# Substitutions in a minibinder against rubrerythrin

The target is bacterial rubrerythrin.

Target sequence: MNVFDLAMEMEKNGEKYYRQLAEKTTNSGMKNILGMLAEDEVKHFQILQKLKDSSQVELLSTPILSGSKNVFQQLYDNKNWDDIPVNQVDLYKKAREIETNSFNFYMEKARAHTDPATQKMFFLIAEEEKRHEFLLDHIIQFVSRPQTWLENAEFNHLDQY

Starting binder sequence: QKLTKEELLSKYSPEDRKIIKKVLKVLKEVLNIDFNNPDVDLTYEQSEKGVKKLKKQGVSRFDAYYFIHELQKLVKQGDLSNELVKEIIELN

A model of the two together, with the target as the first chain:
């Protein structure tokens, strides 16, 4: 199985995991954030498919950190934290582990790959996976203590360059 | 199983060794990494801070991220130590 097929399978499994997490929450803000994460995995899959077909590709950066900050700001403004599934913290820790593994995969494959366009694209995807890992670190804290995390405006850390 | 200085450096080209020395110095002096701690796990903010510092020293963003990741793996595997890092940084 070539590197593109392996990476495409990883991205598809990541998308499925985020959609499964979204089904396990009724909070519309959490569904929105999990949906954005799932759509980033779809974007990566499509990029990999084009790279496999030797098509020209461009990664359009997703502003997932600022977008998620805006969702958390709305949760805070509306005091919408009563339906956060605090008993599901381990599911989000698993998602973070998946993102760490994806980052490691893309960094290793980018270094090993000889085609400069593919190497650059793997690195850009790796940077997005690192931002996903960072977002999930904050989601884990949020799910662990939703009211306190929002009241302390800890989501502002997502917007620090 | 800790590596000797010669064993570690033999894995890398002379060009990569120059980058590695810069990265180890940033990890030690800017990020305060304990190379004896196998549970090391740099945050996003620490990684970006290290990459930004290395870019100012002429290291590409890709190489900075790659070698920060690579050296962190060596710490987790027990292949680096504070003593070994000090030896490498002090090389001429």
């Amino acid at each position: 199985m070539n590197v593109f097929d392996l990476a495409m399978e990883m991205e598809k499994n990541g998308e499925k995991y985020y959609r499964q997490l979204a089904e396990k929450t009724t909070n519309s803000g959490m569904k929105n954030i999990l949906g954005m994460l799932a759509e980033d995995e779809v974007k990566h899959f499509q990029i990999l498919q084009k790279l496999k077909d030797s098509s020209q590709v461009e990664l359009l950066s997703t502003p997932i950190l600022s977008g998620s900050k805006n969702v958390f700001q709305q949760l805070y403004d509306n005091k919408n934290w009563d339906d956060i599934p605090v008993n599901q913290v381990d599911l989000y820790k698993k998602a973070r582990e998946i993102e760490t593994n994806s980052f490691n995969f893309y960094m290793e494959k980018a270094r090993a790959h000889t085609d400069p366009a593919t190497q650059k694209m793997f690195f850009l995807i790796a940077e997005e996976e690192k931002r996903h890992e960072f977002l999930l670190d904050h989601i884990i804290q949020f799910v662990s203590r939703p009211q306190t995390w929002l009241e302390n405006a800890e989501f502002n850390h997502l917007d620090q360059y | 199983q800790k590596l000797t200085k010669e064993e570690l450096l033999s894995k890398y080209s002379p060009e990569d060794r120059k980058i590695i020395k810069k990265v180890l110095k940033v990890l030690k002096e800017v990020l305060n990494i304990d190379f004896n701690n196998p549970d090391v796990d740099l945050t996003y903010e620490q990684s970006e801070k290290g990459v930004k510092k290395l870019k100012k020293q002429g290291v590409s963003r890709f190489d900075a991220y790659y070698f920060i990741h690579e050296l962190q793996k060596l710490v987790k595997q027990g292949d680096l130590s504070n003593e070994l890092v000090k030896e490498i940084i002090e090389l001429n």

All structures are computed, and whether a change raises, lowers or preserves binding is likewise predicted rather than measured.

## Arg61Ile

The first candidate replaces binder Arg61, which lies in helix 4 against target Phe123 and forms a salt bridge with target Glu127. The variant is predicted to be a much weaker binder than the parent, the best design so far. It has no reliable placement on the target. Isoleucine cannot pair with Glu127, and its shorter reach probably adds to the loss.

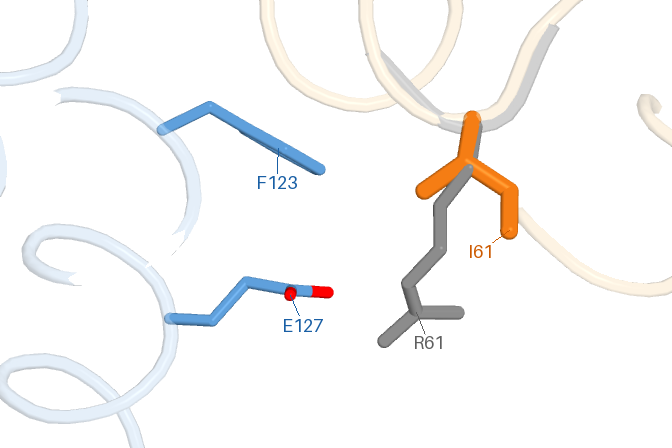
Arg61Ile overlaid on the parent's pose near target Phe123 and Glu127, with the old side chain gray, the new one orange and target residues blue. These views use one predicted model apiece and draw its polar contacts as dashes; a bond that most other predictions lack is treated as absent in the text.

## Tyr66Phe

Binder Tyr66, also in helix 4, rests against target Arg111. With phenylalanine here, predicted binding drops, and the binder's position becomes uncertain. Only the hydroxyl is removed, which suggests that a polar ring tip suits this site, although the contacts do not show why.

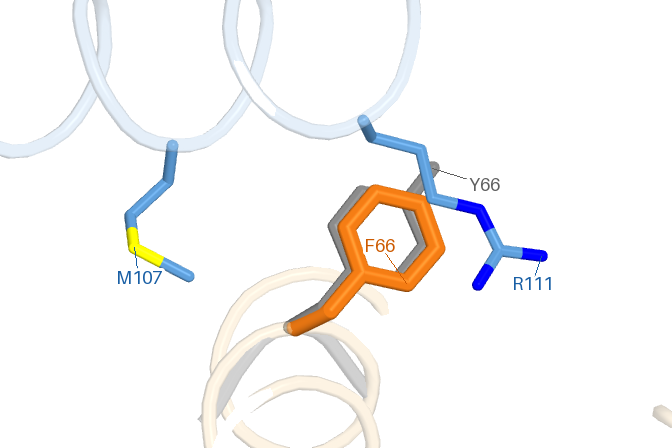
Tyr66Phe overlaid on the parent's pose, with target Met107 and Arg111.

## Glu45Ile

Binder Glu45, in helix 3, lies against target Phe134. The model indicates that isoleucine greatly weakens the interface, and no dependable binding mode emerges. A hydrophobic group might seem a good partner for phenylalanine, but a short, β-branched side chain may fit poorly here and is less favorable in a helix.

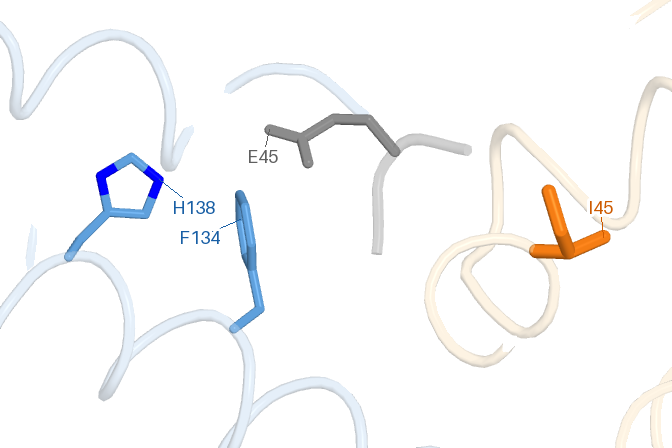
Glu45Ile overlaid on the parent's pose, with target Phe134 and His138.

## Tyr65Gln and Phe67Arg

This candidate replaces two aromatic residues in helix 4: Tyr65, which contacts target Phe103 and Phe123, and Phe67, which contacts target Arg111. It is predicted to bind much more weakly than the parent and cannot be placed with confidence. Glutamine gives up ring packing, while arginine brings positive charge toward Arg111. Either could be responsible, and the pair does not separate them.

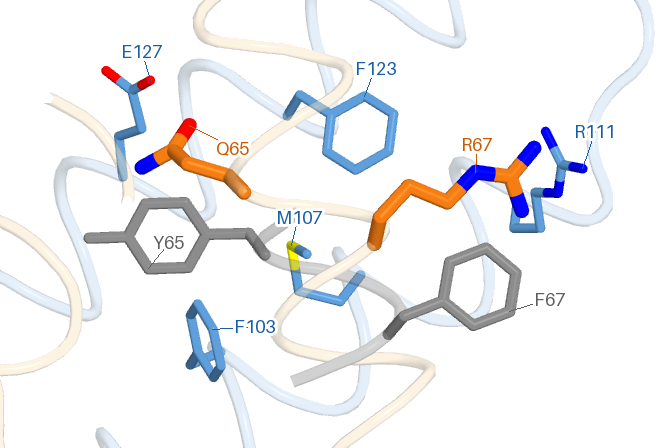
Tyr65Gln and Phe67Arg, with target Phe103, Met107, Arg111, Phe123 and Glu127.

## Phe67Asp

Here binder Phe67, the neighbor of target Arg111, alone becomes aspartate. Computed binding falls sharply, leaving no well-defined complex. Although aspartate complements the arginine's charge, the position appears to need a broad nonpolar side chain, which may also support the binder's own fold.

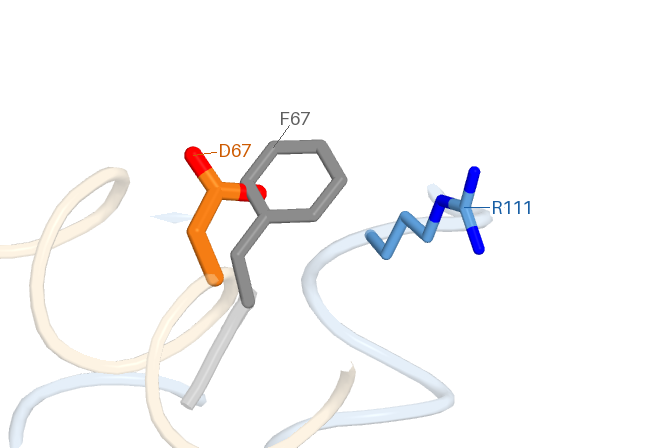
Phe67Asp, with target Arg111.

## His69Asn

Binder His69, in helix 4, touches target Asn104 and hydrogen-bonds to it. According to the model, asparagine strengthens the interface. Asn69 keeps the hydrogen bond and now also contacts target Phe103. The smaller amide probably fits more easily between these neighbors while still supplying a polar partner. This candidate becomes the parent.

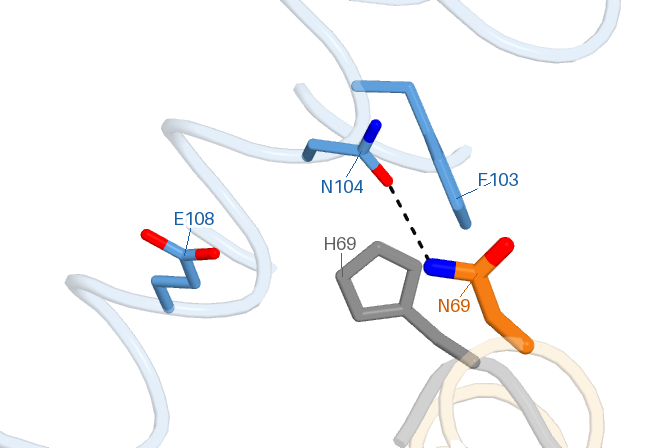
His69Asn, with target Phe103, Asn104 and Glu108.

## Ser47Tyr

Binder Ser47, in helix 3, has no persistent contact with the target. The tyrosine variant is predicted to be a much stronger binder than the parent. Its ring reaches target Lys130 and Phe134, probably covering surface that serine is too small to use.

Nearby contacts rearrange: binder Tyr44 gains target Leu65 and loses Lys130, binder Tyr65 gains target Glu127, and binder Glu45 leaves Phe134. Ser47Tyr is carried forward along with His69Asn.

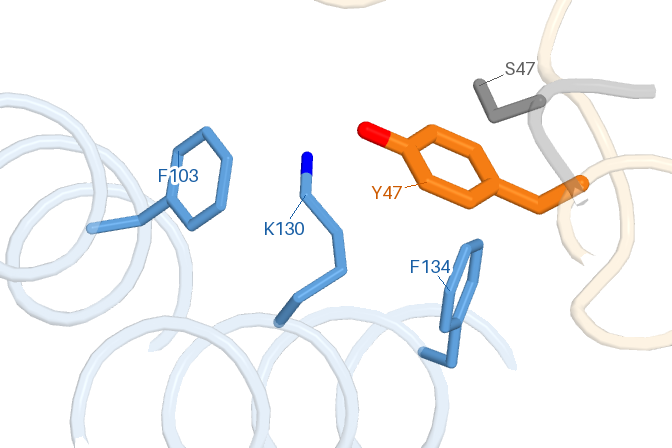
Ser47Tyr, with target Phe103, Lys130 and Phe134.

## Tyr47Glu

The next candidate exchanges binder Tyr47, now against target Lys130 and Phe134, for glutamate. Predicted binding drops steeply, and the binder has no reliable position. A possible salt bridge with Lys130 apparently cannot replace the ring's packing against the lysine's hydrocarbon chain and the phenylalanine.

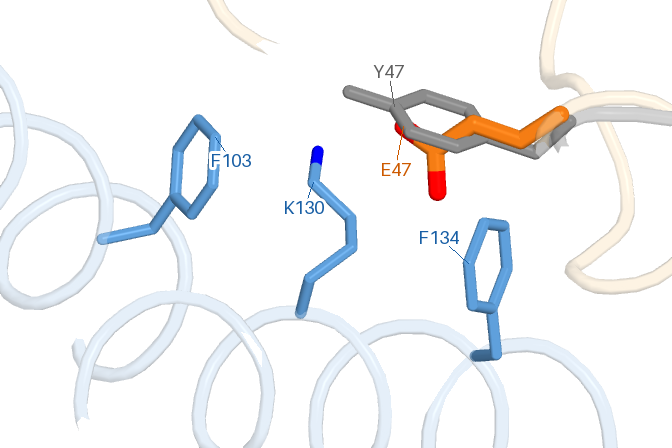
Tyr47Glu overlaid on the parent's pose, with target Phe103, Lys130 and Phe134.

## Glu45Tyr and Gln46Asn

In the parent's helix 3, Glu45 only grazes target Gln160 and Tyr161, and Gln46 makes no lasting contact. The model finds that Glu45Tyr and Gln46Asn together strengthen the interface. Tyr45 lies against target Leu65, Phe134 and the stretch from Leu158 to Tyr161, and hydrogen-bonds to the Leu158 backbone. Asn46 makes no lasting contact either. The tyrosine is therefore the likelier source of the gain, though neither substitution is tested alone.

In the adjoining binder loop, Asp41 gains a salt bridge with target Arg96 while approaching the like-charged Glu133, and the Leu42 backbone hydrogen-bonds to target Lys130. Binder Tyr44 loses target Tyr161, and binder Tyr47 loses Phe134. Both substitutions enter the parent.

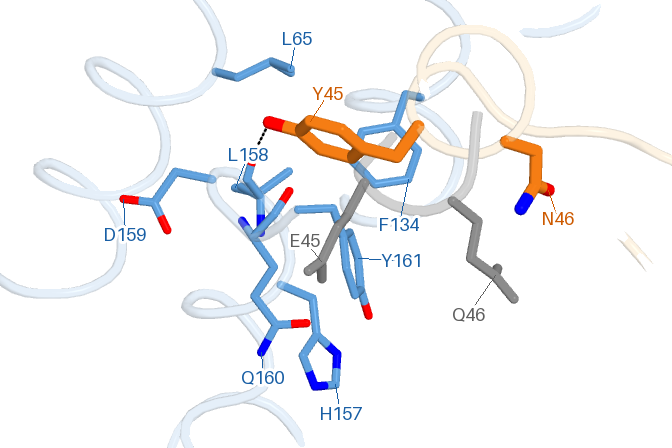
Glu45Tyr and Gln46Asn, with target Leu65, Phe134 and His157 through Tyr161.

## Tyr45Phe and Arg61Met

This pair alters binder Tyr45, with its broad packing and hydrogen bond to target Leu158, and binder Arg61, which meets target Phe123 and Glu127. The variant is expected to bind far more weakly than the parent, and its docking is unresolved. Both replacements keep nonpolar bulk but remove a polar interaction: phenylalanine lacks the hydroxyl and methionine the charge. How the loss divides between them is unknown.

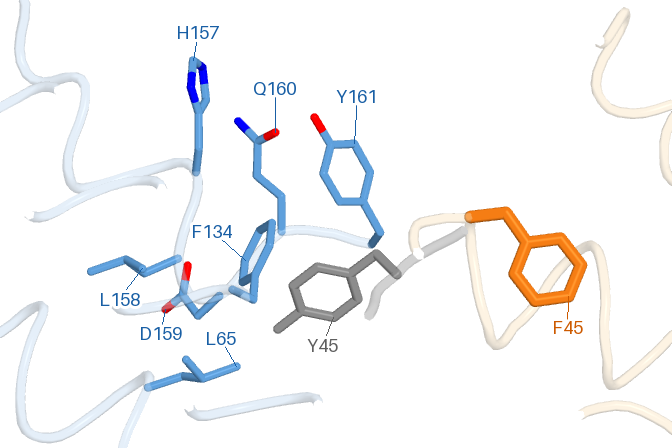
Tyr45Phe overlaid on the parent's pose, with target Leu65, Phe134 and His157 through Tyr161.

## Tyr66Thr

Binder Tyr66 contacts both Met107 and Arg111 of the target in the current parent. With threonine in its place, computed binding declines sharply. Thr66 only brushes these residues, so a hydroxyl on a short side chain seems an inadequate replacement for the tyrosine ring. Farther away, binder Leu42 and Tyr44 lose their contacts with target Lys130, and binder Tyr45 loses target Leu65.

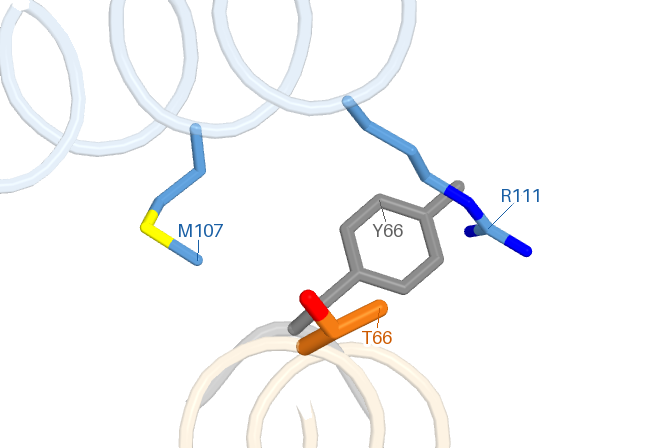
Tyr66Thr, with target Met107 and Arg111.

## Phe62Lys

Binder Phe62, in helix 4, sits among target Met107, Ala110, Arg111 and Phe123. In the model, lysine greatly weakens the interface, and no credible binding mode remains. The substitution probably costs the ring's close fit while putting a positive charge in a largely nonpolar site beside Arg111.

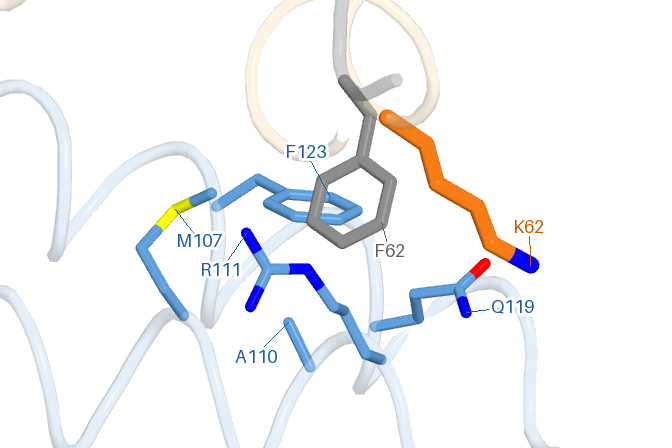
Phe62Lys, with target Met107, Ala110, Arg111, Gln119 and Phe123.

## Asp41Trp

Binder Asp41, in the loop before helix 3, pairs with target Arg96 and lies near target Glu133. The tryptophan variant is predicted to be a far weaker binder than the parent. Trp41 finds no stable contact, and the binder shifts on the target. Binder Leu42 loses its hydrogen bond to Lys130, while binder Thr43 and Tyr45 lose target Phe134 and Leu65, respectively. The salt bridge may help hold this end of the binder in place.

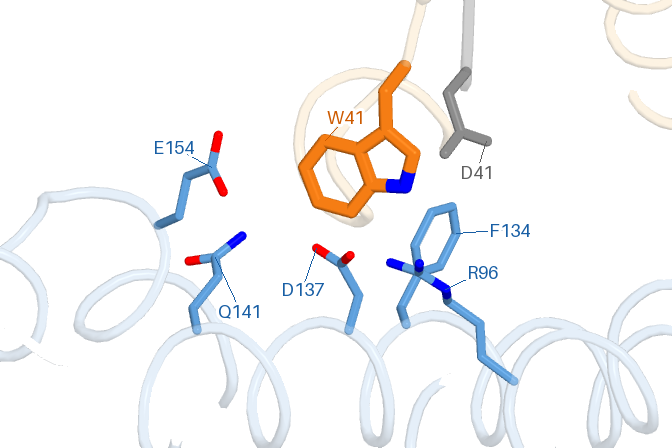
Asp41Trp, with target Arg96, Phe134, Asp137, Gln141 and Glu154.

## Arg61Val

This candidate puts valine at binder position 61, where arginine contacts target Phe123 and pairs with Glu127. Predicted binding falls by a large margin, with no dependable placement. The result agrees with the isoleucine and methionine candidates and suggests that nonpolar contact cannot replace a long, positively charged side chain here.

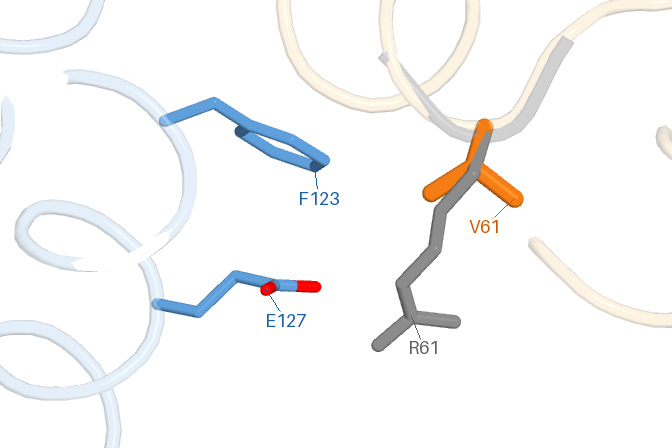
Arg61Val overlaid on the parent's pose, with target Phe123 and Glu127.

## Tyr47Ile

In the current parent, binder Tyr47 lies against target Phe103 and Lys130. The model indicates that isoleucine weakens the interface substantially. Ile47 keeps Lys130 but no longer reaches Phe103. Binder Leu42 loses its hydrogen bond, binder Tyr45 loses target Leu65, and binder Asp41 moves away from target Glu133. Taken with serine and glutamate, this points to a need for the ring's size and shape beyond simple hydrophobicity.

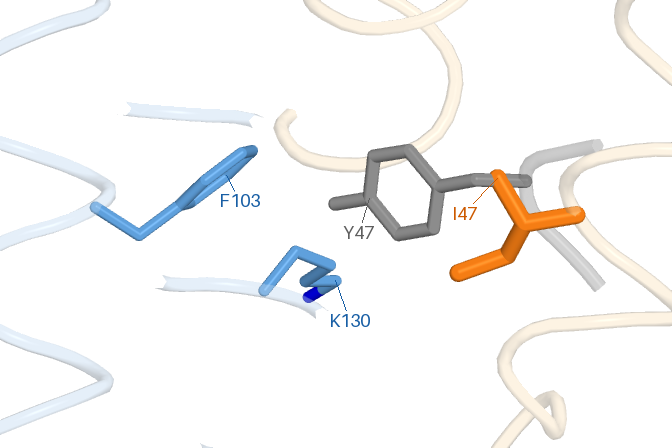
Tyr47Ile, with target Phe103 and Lys130.

## Phe62Leu

Leucine replaces binder Phe62 in the site formed by target Met107, Ala110, Arg111 and Phe123. The variant is computed to bind more weakly than the parent, though the loss is smaller than with lysine. Leu62 keeps all these neighbors and adds target Gln119.

Elsewhere, binder Tyr47, Tyr65 and Lys73 gain contacts with target Phe134, Lys130 and Asn104, respectively. However, binder Asp41 leaves Arg96 and Glu133, and binder Leu42 loses its hydrogen bond. Leucine plausibly suits the nonpolar site but seats the binder less well than a flat ring does.

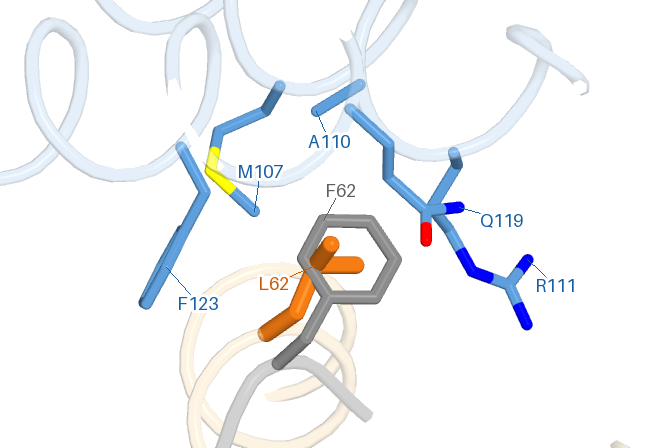
Phe62Leu, with target Met107, Ala110, Arg111, Gln119 and Phe123.

## Asp41Ala

Alanine at binder position 41 removes the carboxylate that pairs with target Arg96 and sits near Glu133. Modelled binding drops steeply. Ala41 makes no sustained contact, and the binder again shifts. Binder Leu42 and Tyr44 lose their hydrogen bonds to target Lys130 and Arg131, and binder Thr43 leaves target Phe134. Because small and large replacements behave alike, loss of the aspartate is a likelier cause than crowding.

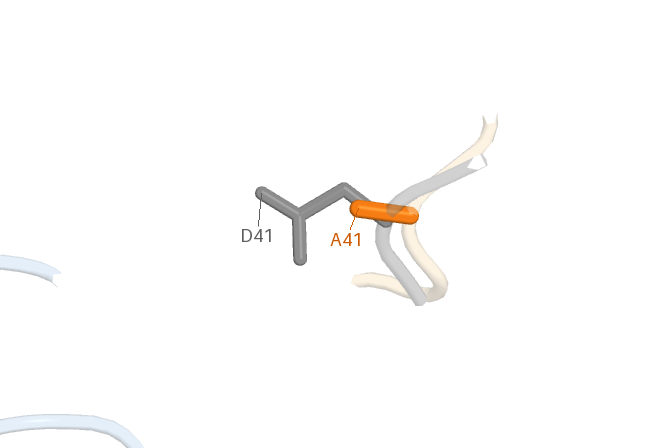
Asp41Ala, with the old binder overlaid on the new pose and no target residue near enough to draw.

## Tyr66Phe in the current parent

Tyr66Phe is now tested in a parent whose Tyr66 contacts target Met107 and Arg111. The model finds that it greatly weakens the interface. Phe66 retains both neighbors, and binder Tyr65 gains target Lys130, but binder Asp41 leaves Arg96 and Glu133, and binder Leu42 loses its hydrogen bond. The hydroxyl thus appears to matter in both backgrounds, although the local contacts do not explain its role.

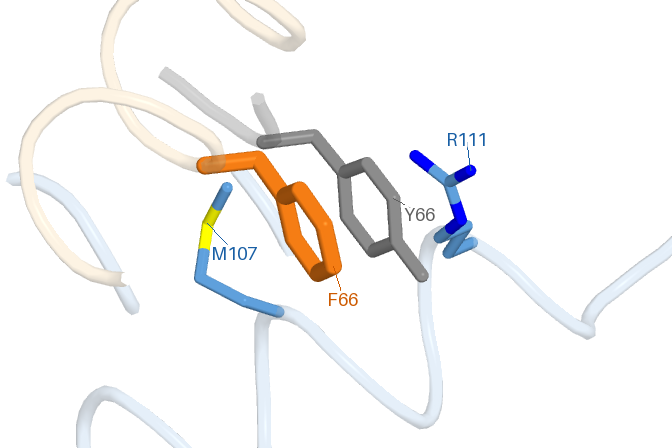
Tyr66Phe, with target Met107 and Arg111.

## Final design

The best design carries Glu45Tyr, Gln46Asn, Ser47Tyr and His69Asn. It is predicted to bind much more strongly than the starting binder, and its interface is modelled with confidence.

Final binder sequence: QKLTKEELLSKYSPEDRKIIKKVLKVLKEVLNIDFNNPDVDLTYYNYEKGVKKLKKQGVSRFDAYYFINELQKLVKQGDLSNELVKEIIELN

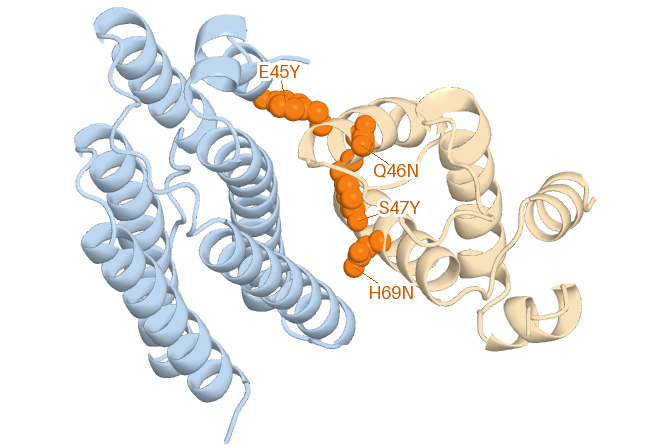
The final complex, with the target pale blue, the binder pale orange and side chains that differ from the start as orange spheres.

## What the predictions favor

On binder helix 4, the predictions favor aromatic residues facing target Phe103, Met107, Arg111 and Phe123. These include phenylalanine at 62 and 67 and tyrosine, with its hydroxyl, at 66. Tyr65 also covers this surface, though it is never replaced alone. Position 61 favors arginine, which reaches both Phe123 and Glu127, and position 69 favors asparagine over histidine beside Asn104.

On binder helix 3, they favor tyrosine at 47 against target Phe103 and Lys130. Tyrosine at 45, introduced together with Asn46, adds packing around target Leu65 and Phe134 and a hydrogen bond to the Leu158 backbone. In the preceding loop, aspartate at 41 is preferred opposite target Arg96, despite the nearby Glu133. Binder Tyr44 and the salt bridges from binder Asp16 and Asp63 to target Arg111 also form part of the interface, but their importance is untested.

The predictions disfavor trading interface rings for charged or smaller aliphatic side chains, even when an opposite charge lies nearby. They also disfavor nonpolar replacements for the salt-bridging residues at binder positions 41 and 61. The preferred surface combines broad aromatic packing with a few well-placed polar groups.